Sequence changes in a minibinder against a Lachnospiraceae protein

The target was a zinc ribbon domain-containing protein from Lachnospiraceae.

Target sequence: MERLKEFLEWHLQNPHNVNFKMIVAKEDREETLKAMHEISELLDTGLDPEQIQELKDRNTAKEMIITGFNHAIGCKVGECPKCGAMTRDYMRFCDDCGQRLK

Starting binder: MSREERVERIAEVAMRVKEARSDEEAREILREGLDEIEDLLDSGEITPFDRLVLIVMLAFLGYLVRNVEDEELRRRWERARRRVRNQ

Co-folded model of the target and the binder:
Amino acid sequence: MERLKEFLEWHLQNPHNVNFKMIVAKEDREETLKAMHEISELLDTGLDPEQIQELKDRNTAKEMIITGFNHAIGCKVGECPKCGAMTRDYMRFCDDCGQRLK
Amino acid sequence: MSREERVERIAEVAMRVKEARSDEEAREILREGLDEIEDLLDSGEITPFDRLVLIVMLAFLGYLVRNVEDEELRRRWERARRRVRNQ
């Protein structure tokens, strides 16, 4: 782990490294660097590529499904479009599932 | 196999590729690497993480393919590369 992490970080910090250019063919360098970046990211987070995509999707803002109005507070109320939890119009994230709201 | 263990396999492959001192040693490194890659691909159970690891491993083994004249190993490498990219 520590050895490869150091190897990846060294090449990520210096993509023009002579050793990388010598070892990895020109046509493969972009794909290889992208894969090395994704591996490093997944190791740091502990998430897999599907989990990363789900987090990106969750961070795409969605409108709540409006179900009523709270006159005591003066806000619209509704349901999270993803999980159905109760929401209010000033919330920017669902408290239950983390879905970003607009 | 854990993600950490898979990443350590990349480091081992990279080290062996850089330290190869003869064509005979390079062929052995290629053969062993391709055996491992083919076994994983043949299992039918590669994850998206495994695919990333294989891309990097094949890229490093490609150095040996370019520097060692062995048509059988080159064809195996090319076939494995196509299989990974078709995942």

All structures, and the effect of each change on binding, were computed rather than measured.

(1) The R3Y+Y63L mutant was predicted to bind less avidly than the starting design. In binder helix 1, Tyr3 lay against target Pro49 but lost the hydrogen bond from Arg3 to the backbone of target Leu47. In helix 3, Leu63 kept the tyrosine's contact with target Ile23 but not Met22. Either loss could have mattered, and the starting sequence remained the working design.

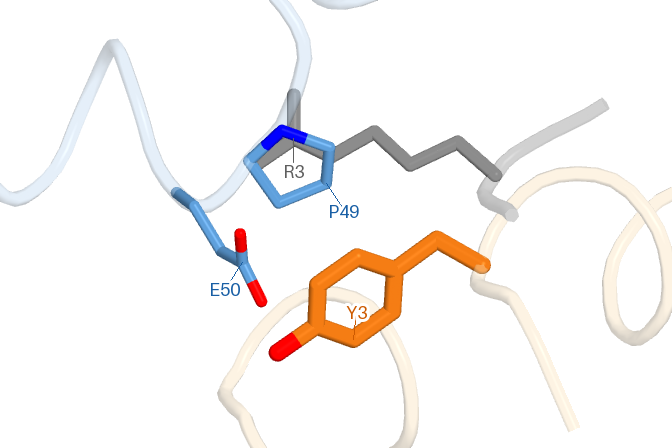
R3Y near target Pro49 and Glu50, with the old binder overlaid on the new pose (old side chain gray, new orange, target residues blue). Each close-up shows one of several predicted models, with close polar atoms joined by dashes; some don't hold up in repeat predictions, and the text doesn't count them.

(2) In the A11E+L52A mutant, predicted recognition of the target was about the same. Binder Ala11 had only grazed target Leu4, whereas Glu11 formed a salt bridge with target Arg3 and met Phe7. In helix 3, the shorter Ala52 retained target Ala35 and Ile39 but lost Glu38. A gain may have offset a loss, and neither change was kept.

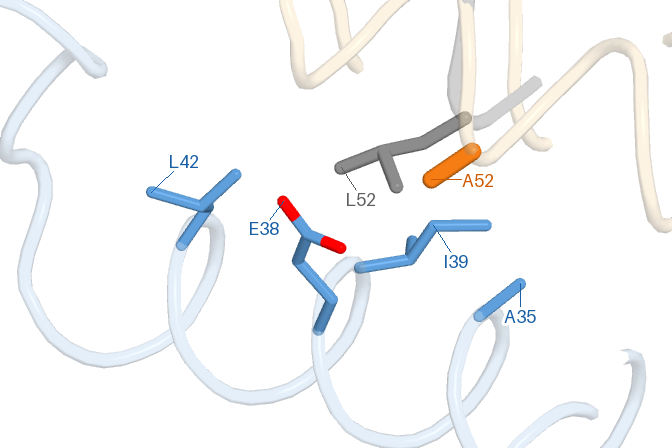
L52A with target Ala35, Glu38, Ile39 and Leu42.

(3) Modelling of E45R+F60Y indicated improved binding. In binder helix 3, Phe60 had touched target Ile23 and Val24, and Tyr60 also reached Phe7, His11 and Phe20, a largely aromatic patch suited to a ring. Loop position 45 made no lasting target contact with either side chain. Credit could not be divided between the changes, and both entered the working design.

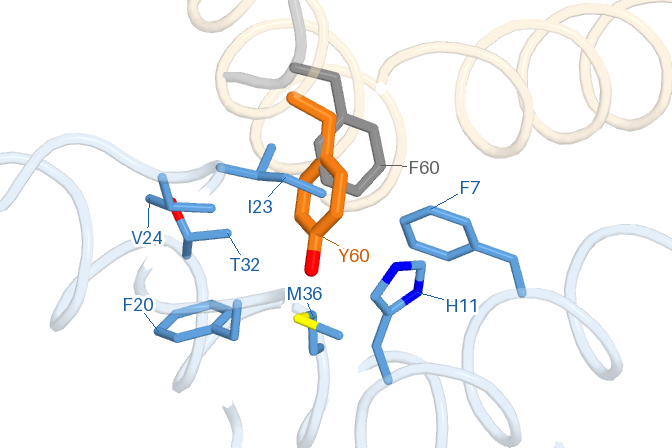
F60Y among target Phe7, His11, Phe20, Ile23 and Val24.

(4) With A59K+Y60F, the binder's predicted affinity fell sharply, and no reliable complex was obtained. Binder Ala59 had sat against target Thr32, where a long, charged lysine might not have fitted. The reversion at position 60 removed only a hydroxyl, but neither change was isolated here.

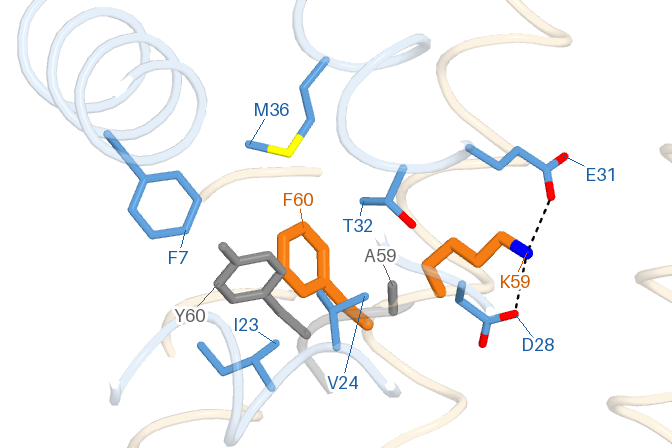
Y60F and A59K with target Phe7, Ile23, Val24, Asp28 and Thr32.

(5) When M15F was introduced into the working design, predicted binding declined. Met15 in binder helix 1 had rested on target Glu6 and Phe7, whereas Phe15 met target Arg3 instead. Binder Glu8 also lost its hydrogen bond to the backbone of target Leu4. The rigid ring probably followed this surface less well than flexible methionine.

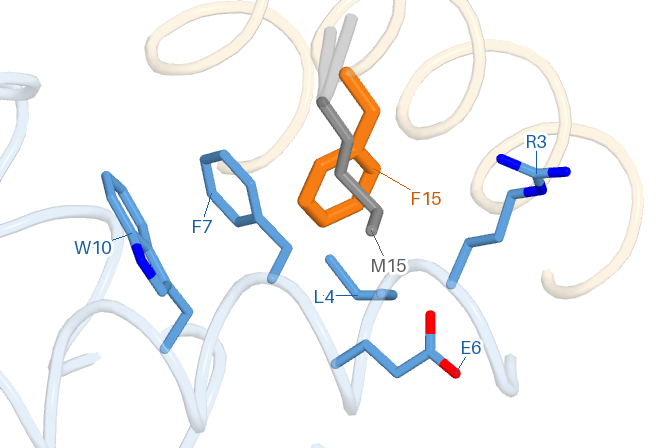
M15F beside target Arg3, Glu6 and Phe7.

(6) The binder carrying L52V+R81K was expected to bind far less avidly than the working design, and could not be placed reliably. Binder Leu52 had covered target Ala35, Glu38 and Ile39, and Arg81 in helix 4 had formed a salt bridge with target Asp28. Valine is shorter and less favorable in helices, and lysine lacks arginine's broad hydrogen-bonding group, so either could have contributed.

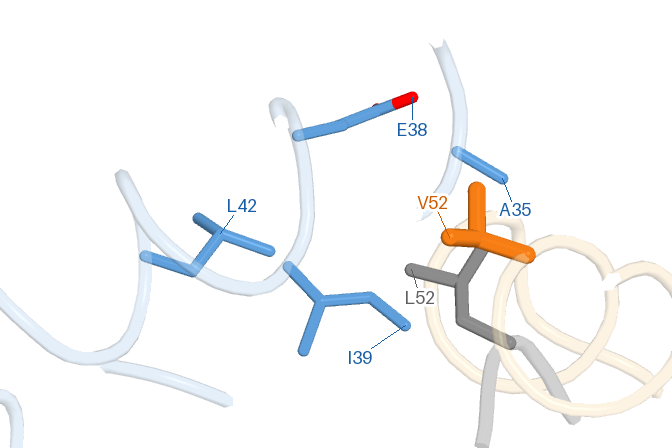
L52V facing target Ala35, Glu38, Ile39 and Leu42.

(7) In the R66E mutant, computed recognition was much poorer. Arg66 in binder helix 3 had hydrogen-bonded to the backbone of target Ile23 and lain against Ala25, while Glu66 made no persistent contact. A carboxylate cannot donate a hydrogen bond to a backbone carbonyl, which plausibly explained the decline.

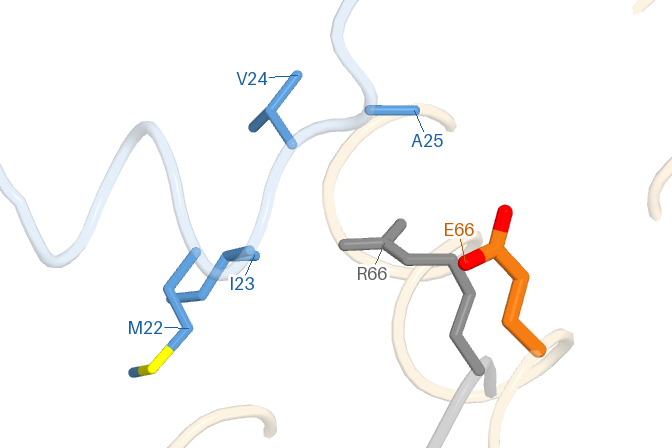
R66E near target Met22, Ile23, Val24 and Ala25.

(8) The prediction for E8R+R66W was severely impaired binding. Glu8 in binder helix 1 had hydrogen-bonded to the target backbone from Met1 to Leu4, but Arg8 only brushed Leu4. Exposed amide groups at the start of a helix generally favor an acidic partner. Binder Trp66 also lost the arginine's contacts with target Ile23 and Ala25, so both changes were suspect.

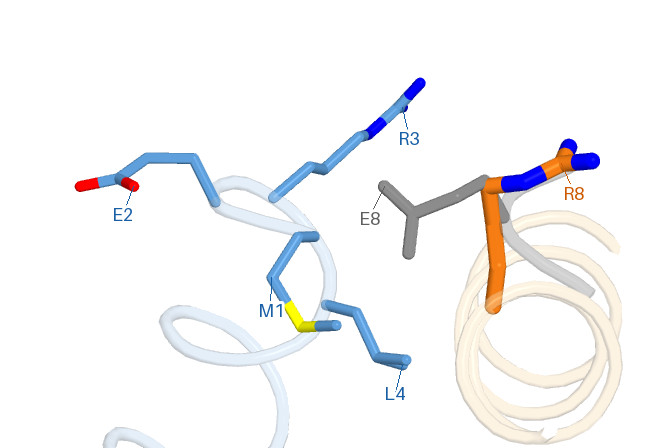
E8R beside target Met1, Glu2, Arg3 and Leu4.

(9) The single change Y63I lowered predicted affinity steeply and left the binding mode uncertain. Binder Tyr63 had lain across target Met22 and Ile23. Together with the leucine in mutant 1, this suggested that an aliphatic side chain was a poor substitute for the broad ring.

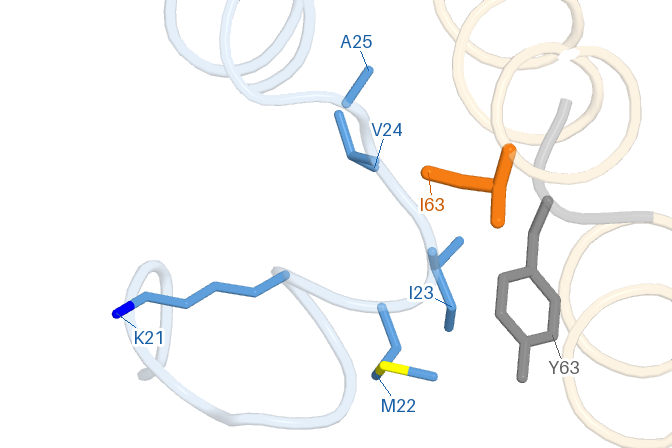
Y63I with target Met22, Ile23 and their neighbors.

(10) When F49E+L52T was introduced, modelled binding declined drastically and no dependable complex emerged. Phe49 in binder helix 3 had occupied a hydrophobic patch of target Met1, Leu4, Ile39, Leu42 and Leu43, with binder Leu52 also touching Ile39. Burying a charge and a hydroxyl there was probably costly, although their effects were not separated.

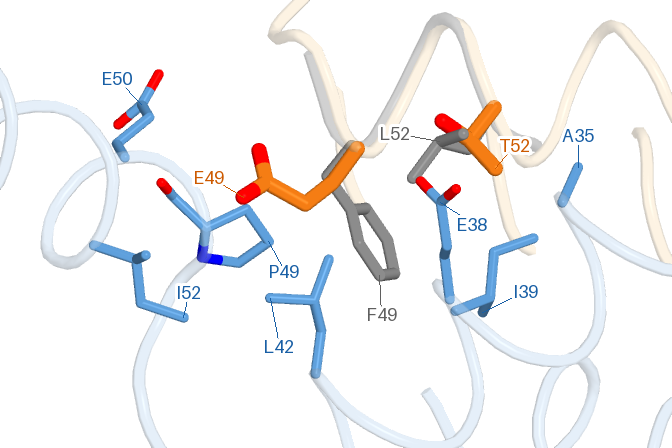
L52T and F49E overlaid on the earlier design's pose, near target Ala35, Glu38, Ile39 and Leu42.

(11) The M15S mutant was predicted to bind less avidly than the working design. Binder Ser15 held neither of methionine's partners, target Glu6 and Phe7, and binder Ala11 lost contact with target Arg3. With serine apparently too short and phenylalanine also unfavorable, the site seemed to prefer a long, flexible, nonpolar chain.

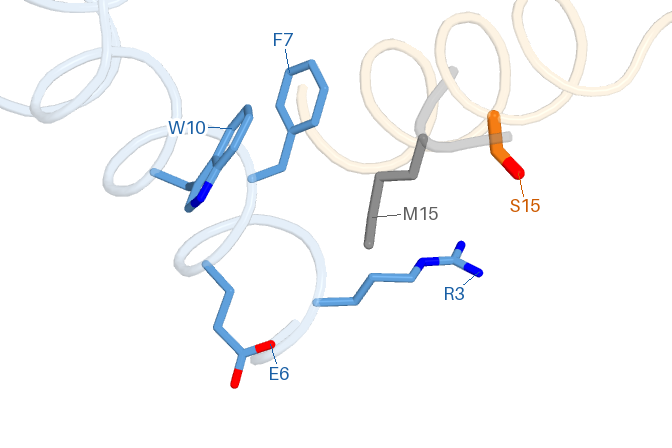
M15S near target Arg3, Glu6, Phe7 and Trp10.

(12) In the E8D mutant, predicted recognition was better. Binder Asp8 preserved the hydrogen bonds to the target backbone from Met1 to Leu4 and still lay against Met1 and Arg3, though no longer against Glu2. It gained no contacts, but the shorter acid may have capped the target helix with less loss of side-chain freedom. E8D joined the working design.

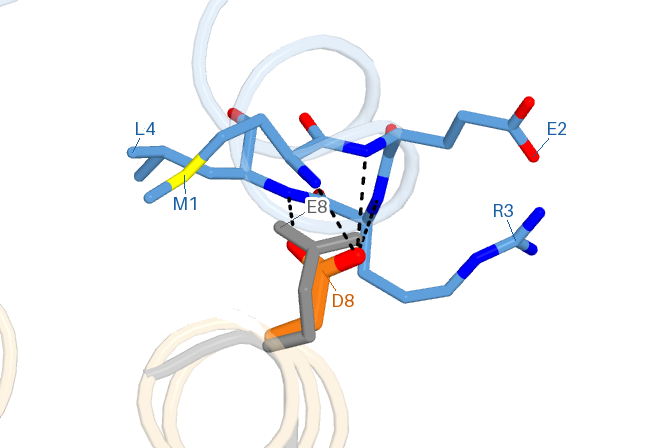
E8D at target Met1, Glu2, Arg3 and Leu4.

(13) Modelling of A11N indicated greatly impaired binding. Binder Ala11 had fitted against target Arg3 and Leu4, whereas Asn11 only grazed Arg3 and Phe7, and binder Ile-sized space was not evidently the issue, since the larger glutamate had been tolerated in mutant 2. Binder Val7 and Asp8 both lost contact with target Met1. Asparagine, a poor helix former unable to make glutamate's salt bridge, may have unsettled this part of helix 1.

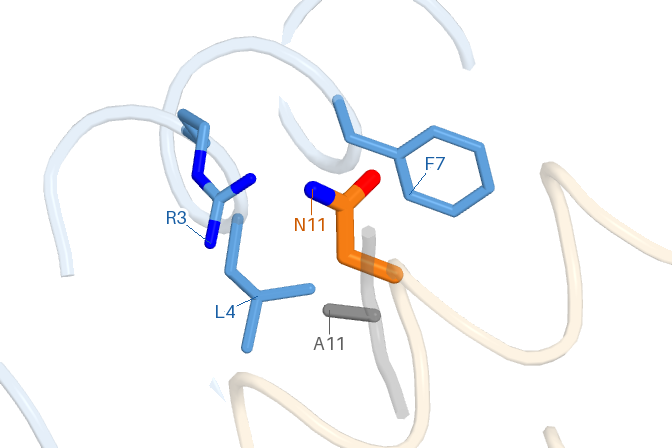
A11N with target Arg3, Leu4 and Phe7.

(14) With D8P, predicted affinity fell markedly. Binder Pro8 made no sustained target contact, and the hydrogen bonds to the backbone of target Met1 to Leu4 disappeared. Binder Ala11 lost target Leu4, and Met15 lost Glu6 and Phe7. Proline probably both removed the cap and distorted helix 1.

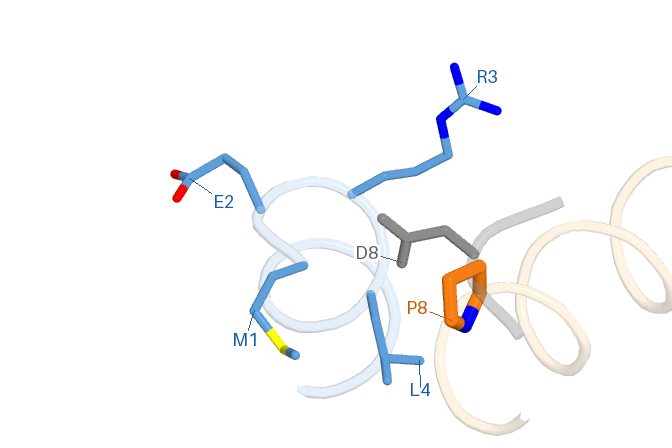
D8P beside target Met1, Glu2, Arg3 and Leu4.

(15) When V7I+Y60F was introduced, predicted binding improved, and both changes were adopted. Binder Ile7 touched target Met1, as valine had, with a slightly larger nonpolar group. Phe60 gave up the hydrogen bond that tyrosine by then made to target His11, yet contacted Phe7, His11, Phe20, Ile23 and Val24. Binder Phe49 gained target Pro49. Neither change could be credited alone, but the hydroxyl appeared dispensable, making A59K the likelier liability in mutant 4.

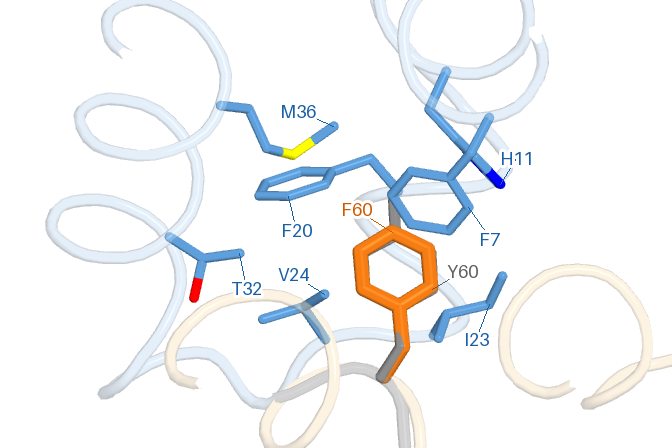
Y60F among target Phe7, His11, Phe20, Ile23 and Val24.

(16) The binder with L52A alone was expected to bind less avidly than the working design. Binder Ala52 kept target Ile39 but lost Ala35 and Glu38, probably leaving that helix face underfilled. This was consistent with Glu11 having compensated in mutant 2, although the background sequence differed.

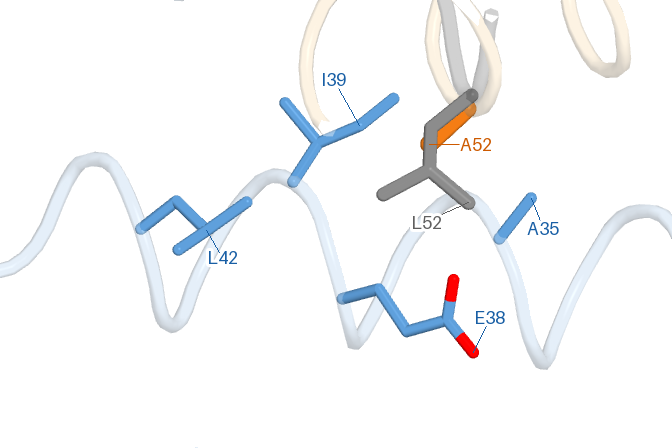
L52A facing target Ala35, Glu38, Ile39 and Leu42.

(17) In the R3M+F49L mutant, computed recognition was poorer. Binder Arg3 had formed a salt bridge with target Glu50, whereas Met3 found no stable partner. Binder Leu49 retained target Ile39 and Leu42 but lost the ring's contacts with Met1, Leu4, Leu43 and Pro49. Either the missing charge or the reduced bulk could have been responsible.

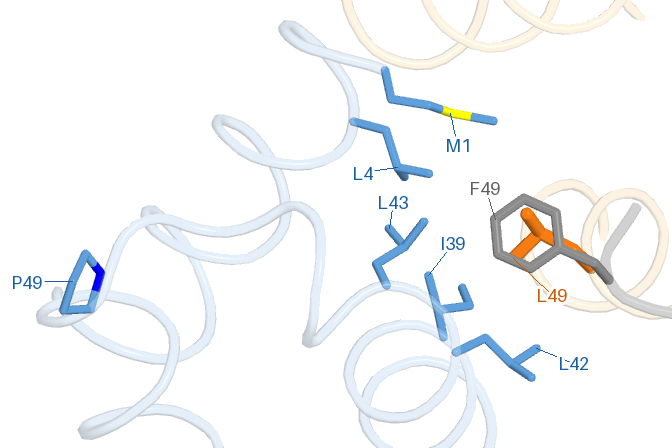
F49L with target Met1, Leu4, Ile39, Leu42, Leu43 and Pro49.

(18) The prediction for E4R+D50L was essentially unaltered binding. Binder position 4 touched target Met1 with either charge, and position 50 made no lasting contact as aspartate or leucine. Binder Phe49 gained a backbone hydrogen bond to target Gln53, while it and binder Val53 lost target Leu4. Neither change was retained.

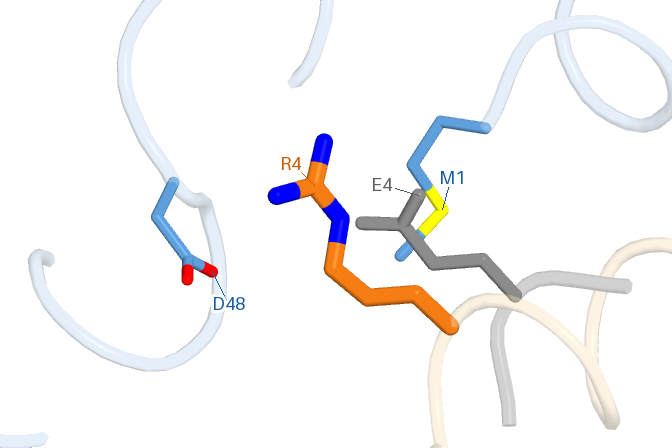
E4R near target Met1 and Asp48.

Mutant 15 was the best design overall, with a confidently modelled interface and far better predicted binding than the start. It carried V7I+E8D+E45R, position 60 having returned to phenylalanine.

Final binder: MSREERIDRIAEVAMRVKEARSDEEAREILREGLDEIEDLLDSGRITPFDRLVLIVMLAFLGYLVRNVEDEELRRRWERARRRVRNQ

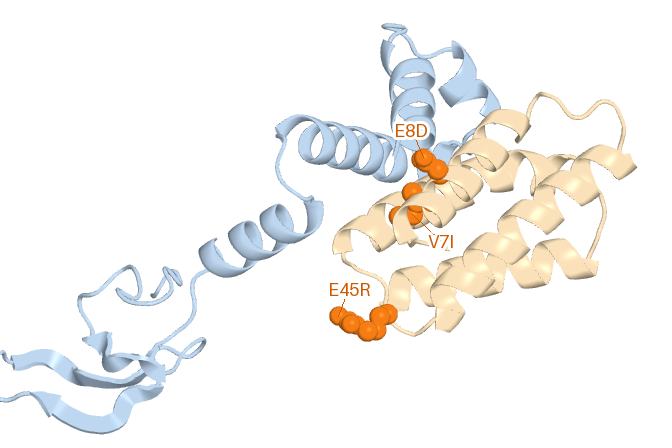
The final complex, with the target pale blue, the binder pale orange and side chains that differ from the start as orange spheres.

The predictions favored a hydrophobic face on binder helix 3. This comprised Phe49 in the patch around target Ile39, Leu42 and Leu43, Leu52 across Ala35 to Ile39, an aromatic ring at position 60 among Phe7, His11 and Phe20, and Tyr63 on Met22 and Ile23. On helix 1, they favored a short acid at position 8 against the target's N-terminal backbone and flexible Met15 on Glu6 and Phe7. Binder Arg66 supplied a hydrogen bond to the backbone of target Ile23. The salt bridges from binder Arg3 to target Glu50 and binder Arg81 to target Asp28 seemed worth keeping, though neither was tested alone.

Among single changes, the predictions disfavored proline at binder position 8, asparagine at 11, serine or phenylalanine at 15, alanine at 52, isoleucine at 63 and glutamate at 66. Evidence from paired changes also argued against arginine at 8, a smaller or charged residue at 49, lysine at 59 and tryptophan at 66.